# Nanobody substitutions against a helix-turn-helix protein

A phenylalanine set among charged side chains marked the nanobody's site on this target, a helix-turn-helix protein from Pseudomonadota (possibly one domain of it). Every structure and binding verdict here came from computation, and none from measurement.

Target sequence: MIRFKLRELMQEKAFREGRRIPYDEVSQATEISRTTLSKMVNQRGYNTTTDNLSRLCKFFGCSLGELAEYVEME

Starting nanobody: ELQLVESGGGLVQAGGSLTVSCAASGFTVSDYEMHWSRQAPGKERELVATIYDTNFTVYADTVKGRFTISRDNAKNTLYLQMNSLKPEDTAMYYCARDYGPGRPPYYWGQGTQVTVSG

Computed backbone of the complex, before any changes:
Amino acid sequence: MIRFKLRELMQEKAFREGRRIPYDEVSQATEISRTTLSKMVNQRGYNTTTDNLSRLCKFFGCSLGELAEYVEME
Amino acid sequence: ELQLVESGGGLVQAGGSLTVSCAASGFTVSDYEMHWSRQAPGKERELVATIYDTNFTVYADTVKGRFTISRDNAKNTLYLQMNSLKPEDTAMYYCARDYGPGRPPYYWGQGTQVTVSG
């Protein structure tokens, strides 16, 4: 399955900028709903669009591999 | 070649206003998350304002309500309008493009000095 490192990237941005990064800010900056962002963080194997992945990579300034990783199912 | 050139700094009395500018070349400002940061002597750099490519803006609590970040896409230029200036706003002001986690620091220019007296 694919795991999204969204929480890790938000924590890194918060540390780098010296402030909290609320989900509302991510949602408004990317135009991705809060519900979608929550599911990407909390729901294993959540299906999302490549458009959402592109928006998040642009928001974080990261590669797709920094945003998502393949995890073997057990 | 990516370049950012800040300008418009100067000396201003407390309670006054000033606009600083950041002219960009080598990339389109409206396509990126852009920042204004500032650094006073002996202090750490402080993120002041952010504008996202979606035009959503965020401000540090220390400047919220007094400062406004904006851009002019025709001129490829980022602005920071600073109102109700205080002596503690005295700093070198830098614009930057955010590259994201694990990358080298922001591109920023030489900065523009803002000095608030009184």

At the start, the binder's CDR2 loop lay across target Glu25, Gln28, Ala29, Glu31, Lys58 and Phe59. CDR1 met target Lys13, CDR3 reached Leu9, Glu12, Lys13, Arg16 and Gly61, and framework Leu47 rested against target Glu17. Each mutant was a nanobody variant made from and compared with the reference, the best design up to that point.

## CDR2 and the CDR1 contact

When the binder carried Tyr52→Arg, it was predicted to bind far less strongly. The tyrosine had lain against target Lys13, Glu25, Ala29 and Phe59 and hydrogen-bonded to Glu25, whereas the mutant could not be placed reliably. Arginine probably could not replace the ring's flat surface, and would have brought positive charge near Lys13.

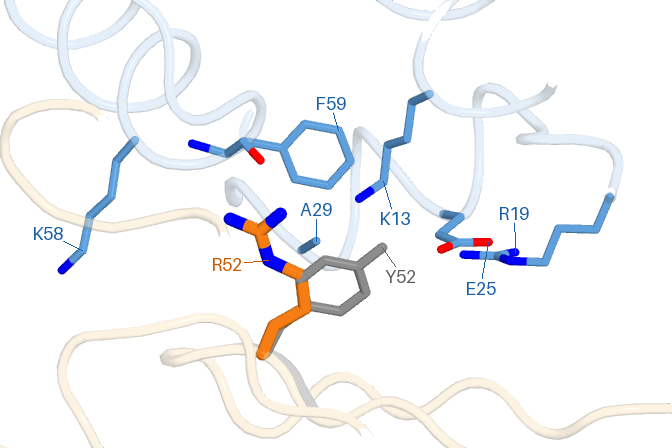
Tyr52→Arg on the reference pose, with the old side chain gray, the new one orange and target residues, including Lys13, Glu25 and Phe59, blue. These views use one predicted model apiece and draw its polar contacts as dashes; only those that persist from model to model count as bonds in the text.

Given Thr54→Gln, the mutant was expected to fall far short of the reference. Threonine had hydrogen-bonded to the backbone of target Ala29 and touched Ala29 and Glu31. No dependable complex emerged with glutamine, which may have been too long for a position so near the target's main chain.

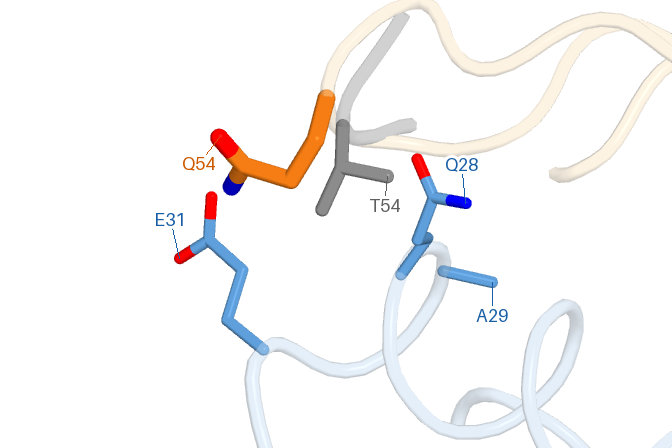
Thr54→Gln on the reference pose, beside target Gln28, Ala29 and Glu31.

After Tyr52→Phe and Pro101→Phe, the modelled hold on the target was much looser, with no settled binding geometry. The first substitution removed the hydroxyl that bonded to target Glu25. The second put a bulky ring where proline had met target Leu9 and Glu12. Either or both could have been responsible.

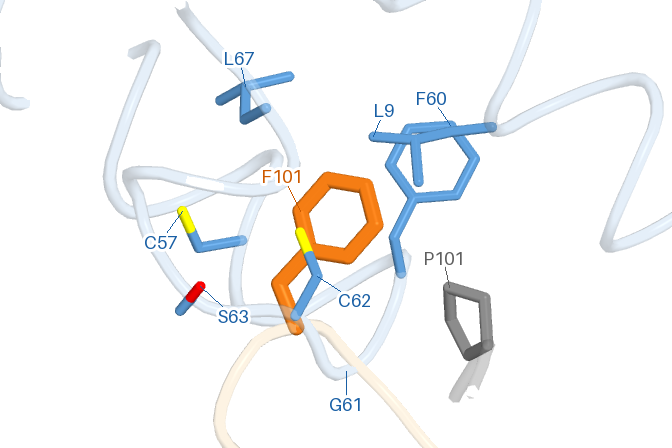
Pro101→Phe on the reference pose, near target Leu9, Phe60, Gly61 and Cys62.

The mutant combining Glu33→Lys and Phe56→His was judged far worse in predicted binding, and its position was uncertain. Binder Glu33 had formed a salt bridge with target Lys13, which a lysine would probably repel. Histidine also offered a smaller, more polar ring to target Glu25 and Gln28. The two effects could not be separated.

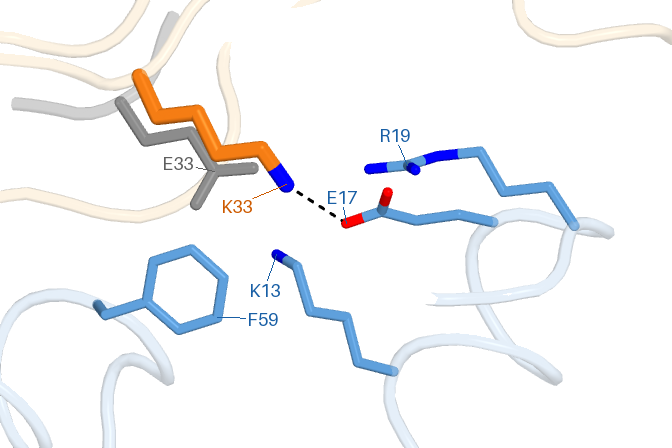
Glu33→Lys with target Lys13, Glu17, Arg19 and Phe59.

## CDR3 and the CDR2 face

With Asp98→Phe, the binder was predicted to bind more strongly, and this mutant became the reference. Aspartate had formed salt bridges with target Lys13 and Arg16 but sat close to the like-charged Glu17. Phenylalanine only grazed Arg16, while binder Pro101 lost target Leu9 and Glu12 and binder Arg103 lost its bond to target Gly61. The contacts did not explain the gain, although relief from repulsion by Glu17 may have contributed.

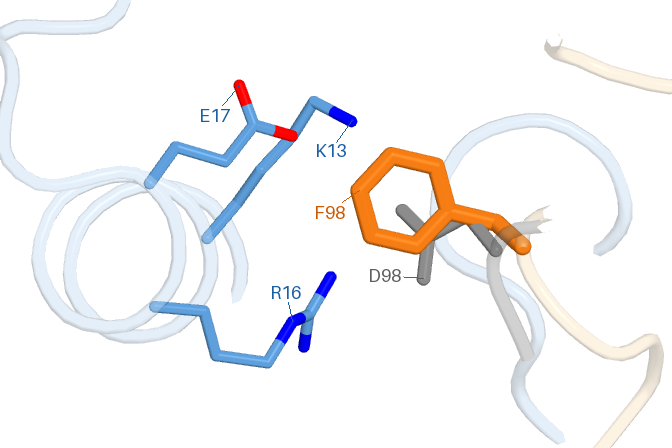
Asp98→Phe with target Lys13, Arg16 and Glu17.

Given Tyr52→Arg on this new background, the mutant was again expected to trail the reference by a wide margin. Tyrosine had still bonded to target Glu25 and covered Ala29 and Phe59, and arginine gave no credible complex. The altered CDR3 apparently did not compensate.

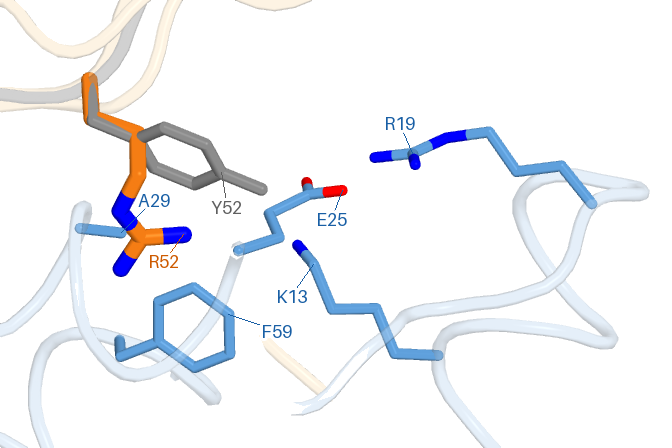
Tyr52→Arg on the reference pose, among target Lys13, Glu25, Ala29 and Phe59.

After Val58→Asp, the binder was computed to hold on far more loosely and had no well-defined placement. Valine had rested against target Glu25, so the substitution probably turned a packing contact into repulsion between two carboxylates.

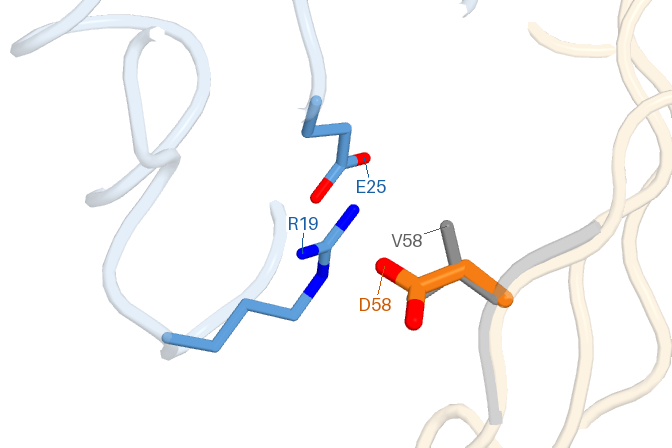
Val58→Asp on the reference pose, near target Arg19 and Glu25.

The Thr54→Asn mutant's predicted binding was judged better, and it became the reference. Asparagine kept the hydrogen bond to the backbone of target Ala29, added one to the backbone of Gln28, and bonded to Glu31, which threonine had merely touched. Binder Pro101 also regained target Glu12. Since glutamine had fared badly with the same amide and one more methylene, reach seemed to matter as well as polarity.

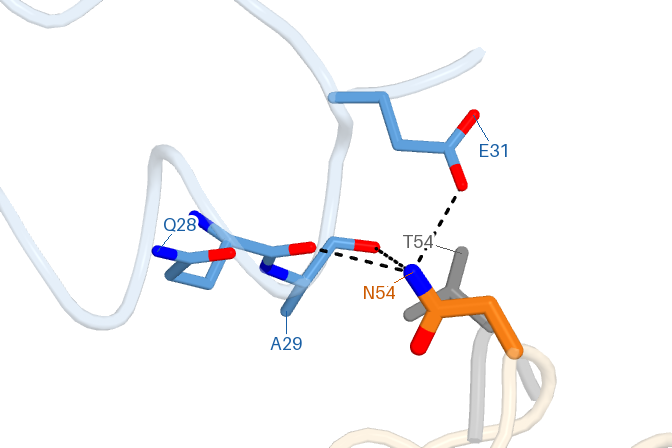
Thr54→Asn with target Gln28, Ala29 and Glu31.

When Tyr52→Asp and Asp53→Gln were made together, predicted binding was far weaker, with no trustworthy arrangement of the two proteins. An acid replaced the ring beside target Glu25, and a neutral amide replaced the salt-bridge partner of target Lys58. Both were plausible costs, but neither was isolated.

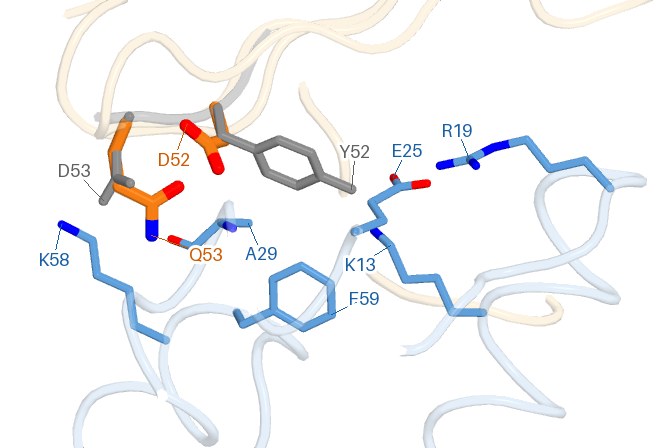
Tyr52→Asp and Asp53→Gln on the reference pose, near target Glu25, Lys58 and Phe59.

Given Tyr99→Phe and Pro101→Arg, the mutant was expected to surpass the reference, and both substitutions were carried forward. Proline had touched only target Glu12. Arginine lay along target Leu9, Glu12 and Cys62, formed salt bridges with Glu12 and Glu66, and made a backbone-to-backbone hydrogen bond with Gly61. Nearby, binder Phe98 gained contact with target Gly61, and binder Pro105 and Tyr106 engaged target Arg16. Position 99 had no persistent target contact before or after. The contacts thus suggested that a long cation suited this acidic patch, but an indirect contribution from binder Phe99 could not be excluded.

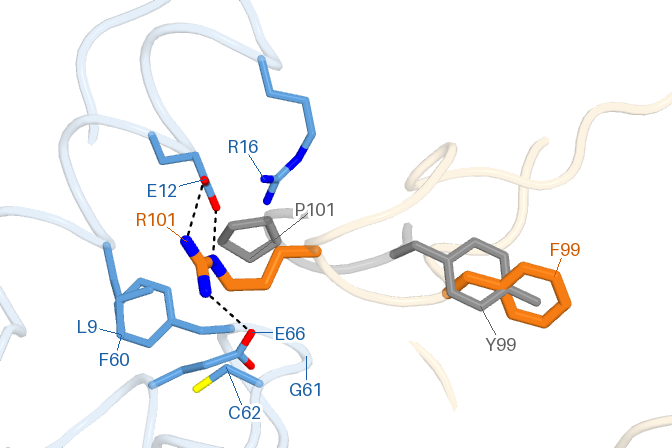
Pro101→Arg and Tyr99→Phe with target Leu9, Glu12, Arg16, Gly61, Cys62 and Glu66.

## Around target Lys58 and Lys13

With Asp53→Ser, the binder was predicted to bind about as strongly, and the reference stayed unchanged. Serine gave up the salt bridge with target Lys58 and hardly reached that residue. The ion pair apparently added little, as often happens when water competes for both charges.

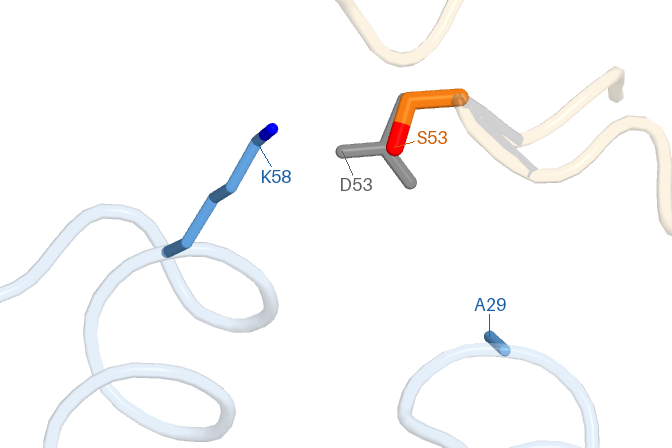
Asp53→Ser with target Ala29 and Lys58.

The mutant carrying Asp53→Ser and Val58→Glu was judged far worse in computed binding and could not be positioned with confidence. Because the serine alone had been tolerated, the glutamate was the likely cause. Like aspartate before it, it would have set a negative charge against target Glu25.

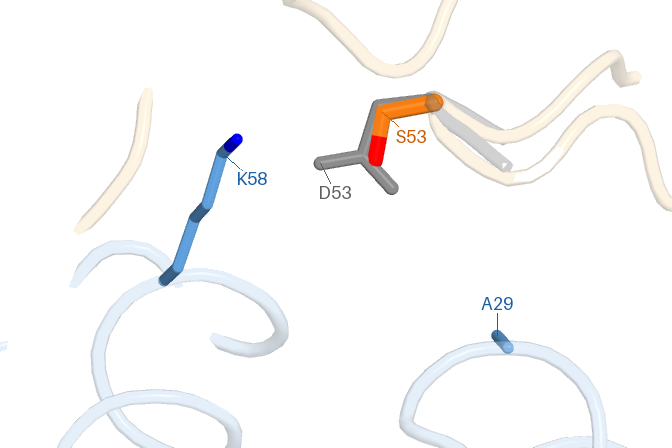
Asp53→Ser on the reference pose, beside target Ala29 and Lys58.

When the binder carried Glu33→Gln, its predicted binding was about the same, and the substitution was not kept. Glutamate had paired with target Lys13 while lying near the like-charged Glu17. Glutamine hydrogen-bonded to Lys13 and to the backbone of target Phe59. The lost attraction may have been offset by these bonds and by reduced repulsion.

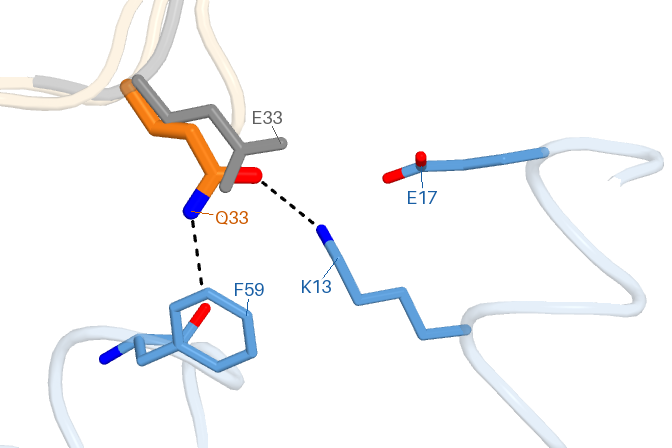
Glu33→Gln with target Lys13, Glu17 and Phe59.

Given Tyr52→Asn, the mutant was expected to fall far below the reference. By then the tyrosine hydrogen-bonded to both target Lys13 and Glu25 while covering Ala29 and Phe59. Asparagine yielded no convincing complex, probably because it was too short to reach those partners and lacked the ring's packing surface.

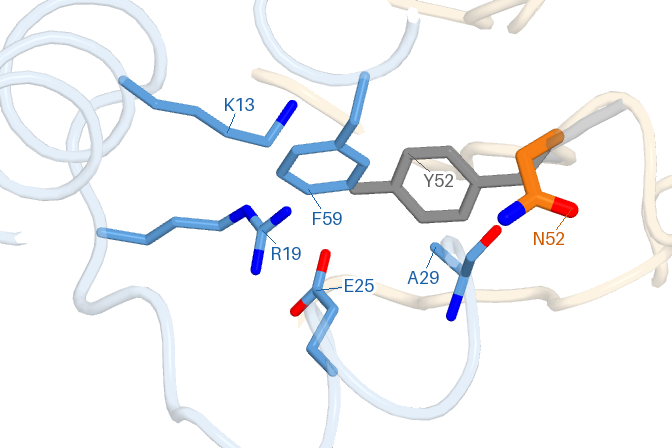
Tyr52→Asn on the reference pose, among target Lys13, Glu25, Ala29 and Phe59.

## Around target Gln28 and Arg16

After Phe56→Arg, the modelled binder held on far more loosely than the reference. Phenylalanine had lain against target Glu25 and Gln28, whereas arginine kept only Gln28 and formed no salt bridge with Glu25. Hydrogen bonds from the binder's Asp31 backbone to target Lys58, and from binder Asn54 to target Glu31, also disappeared. The ring may have helped seat the neighbouring contacts.

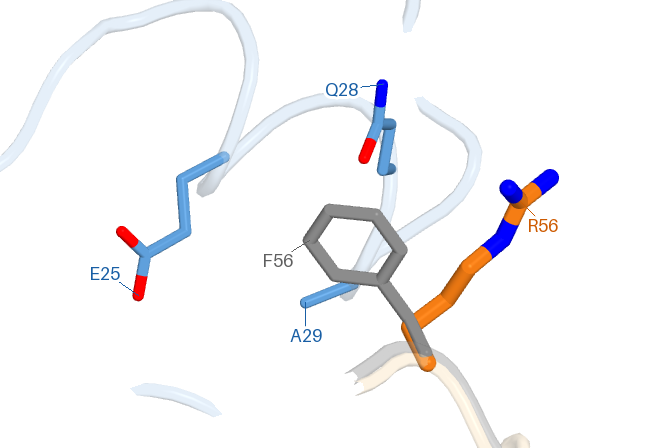
Phe56→Arg with target Glu25, Gln28 and Ala29.

The mutant with Phe56→Gln and Phe98→Lys was rated far worse in predicted binding, and its orientation was unresolved. It lost one ring from target Glu25 and Gln28, and another from target Arg16, Phe60 and Gly61. Lysine may also have been repelled by target Lys13 and Arg16, but the loss could not be assigned to either substitution.

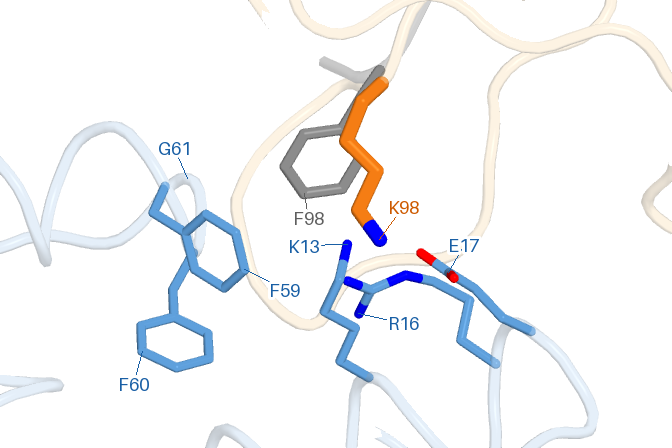
Phe98→Lys on the reference pose, near target Lys13, Arg16, Phe60 and Gly61.

With Asn54→Ala, the binder was predicted to bind less strongly. Alanine still touched target Ala29 but lost the hydrogen bonds to Glu31 and to the backbone of Gln28 and Ala29. The drop was milder than glutamine's on the earlier background, perhaps because a small side chain could still fit.

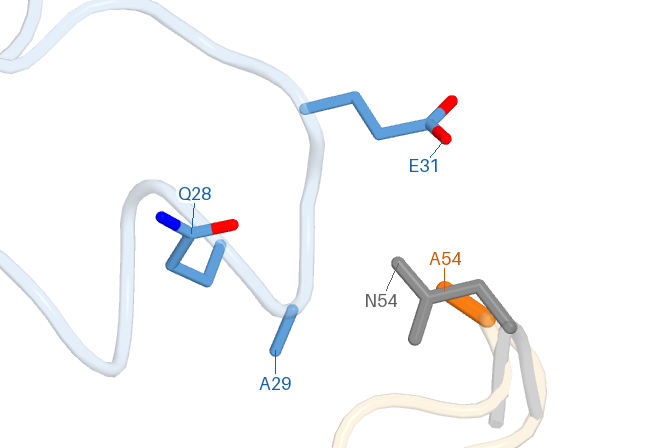
Asn54→Ala with target Gln28, Ala29 and Glu31.

## The whole interface

The best design carried Thr54→Asn, Asp98→Phe, Tyr99→Phe and Pro101→Arg. Its predicted binding was far better than that of the starting nanobody, and its interface was modelled with confidence.

Final nanobody: ELQLVESGGGLVQAGGSLTVSCAASGFTVSDYEMHWSRQAPGKERELVATIYDNNFTVYADTVKGRFTISRDNAKNTLYLQMNSLKPEDTAMYYCARFFGRGRPPYYWGQGTQVTVSG

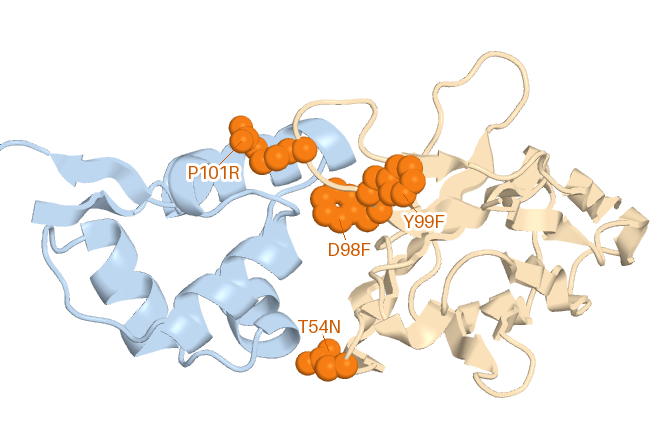
The final complex, with the target pale blue, the binder pale orange and side chains that differ from the start as orange spheres.

The predictions favored a binder anchored by CDR2 against target Glu25, Gln28 and Ala29. They preferred tyrosine at binder position 52 for packing and hydrogen bonding, a short amide at 54 to meet the target backbone, phenylalanine at 56 and uncharged valine at 58. In CDR3 they favored phenylalanine over aspartate at 98, beside target Arg16, and arginine at 101, facing target Glu12 and Glu66, although that arginine was only introduced together with binder Phe99.

The salt bridges at binder positions 33 and 53 were individually dispensable, with glutamine and serine respectively serving about as well. The predictions argued against arginine or asparagine at 52, glutamine or alanine at 54, arginine at 56 and acids at 58. Lysine at 33 or 98, near the target's basic residues, also looked unfavorable, though that evidence came only from double mutants.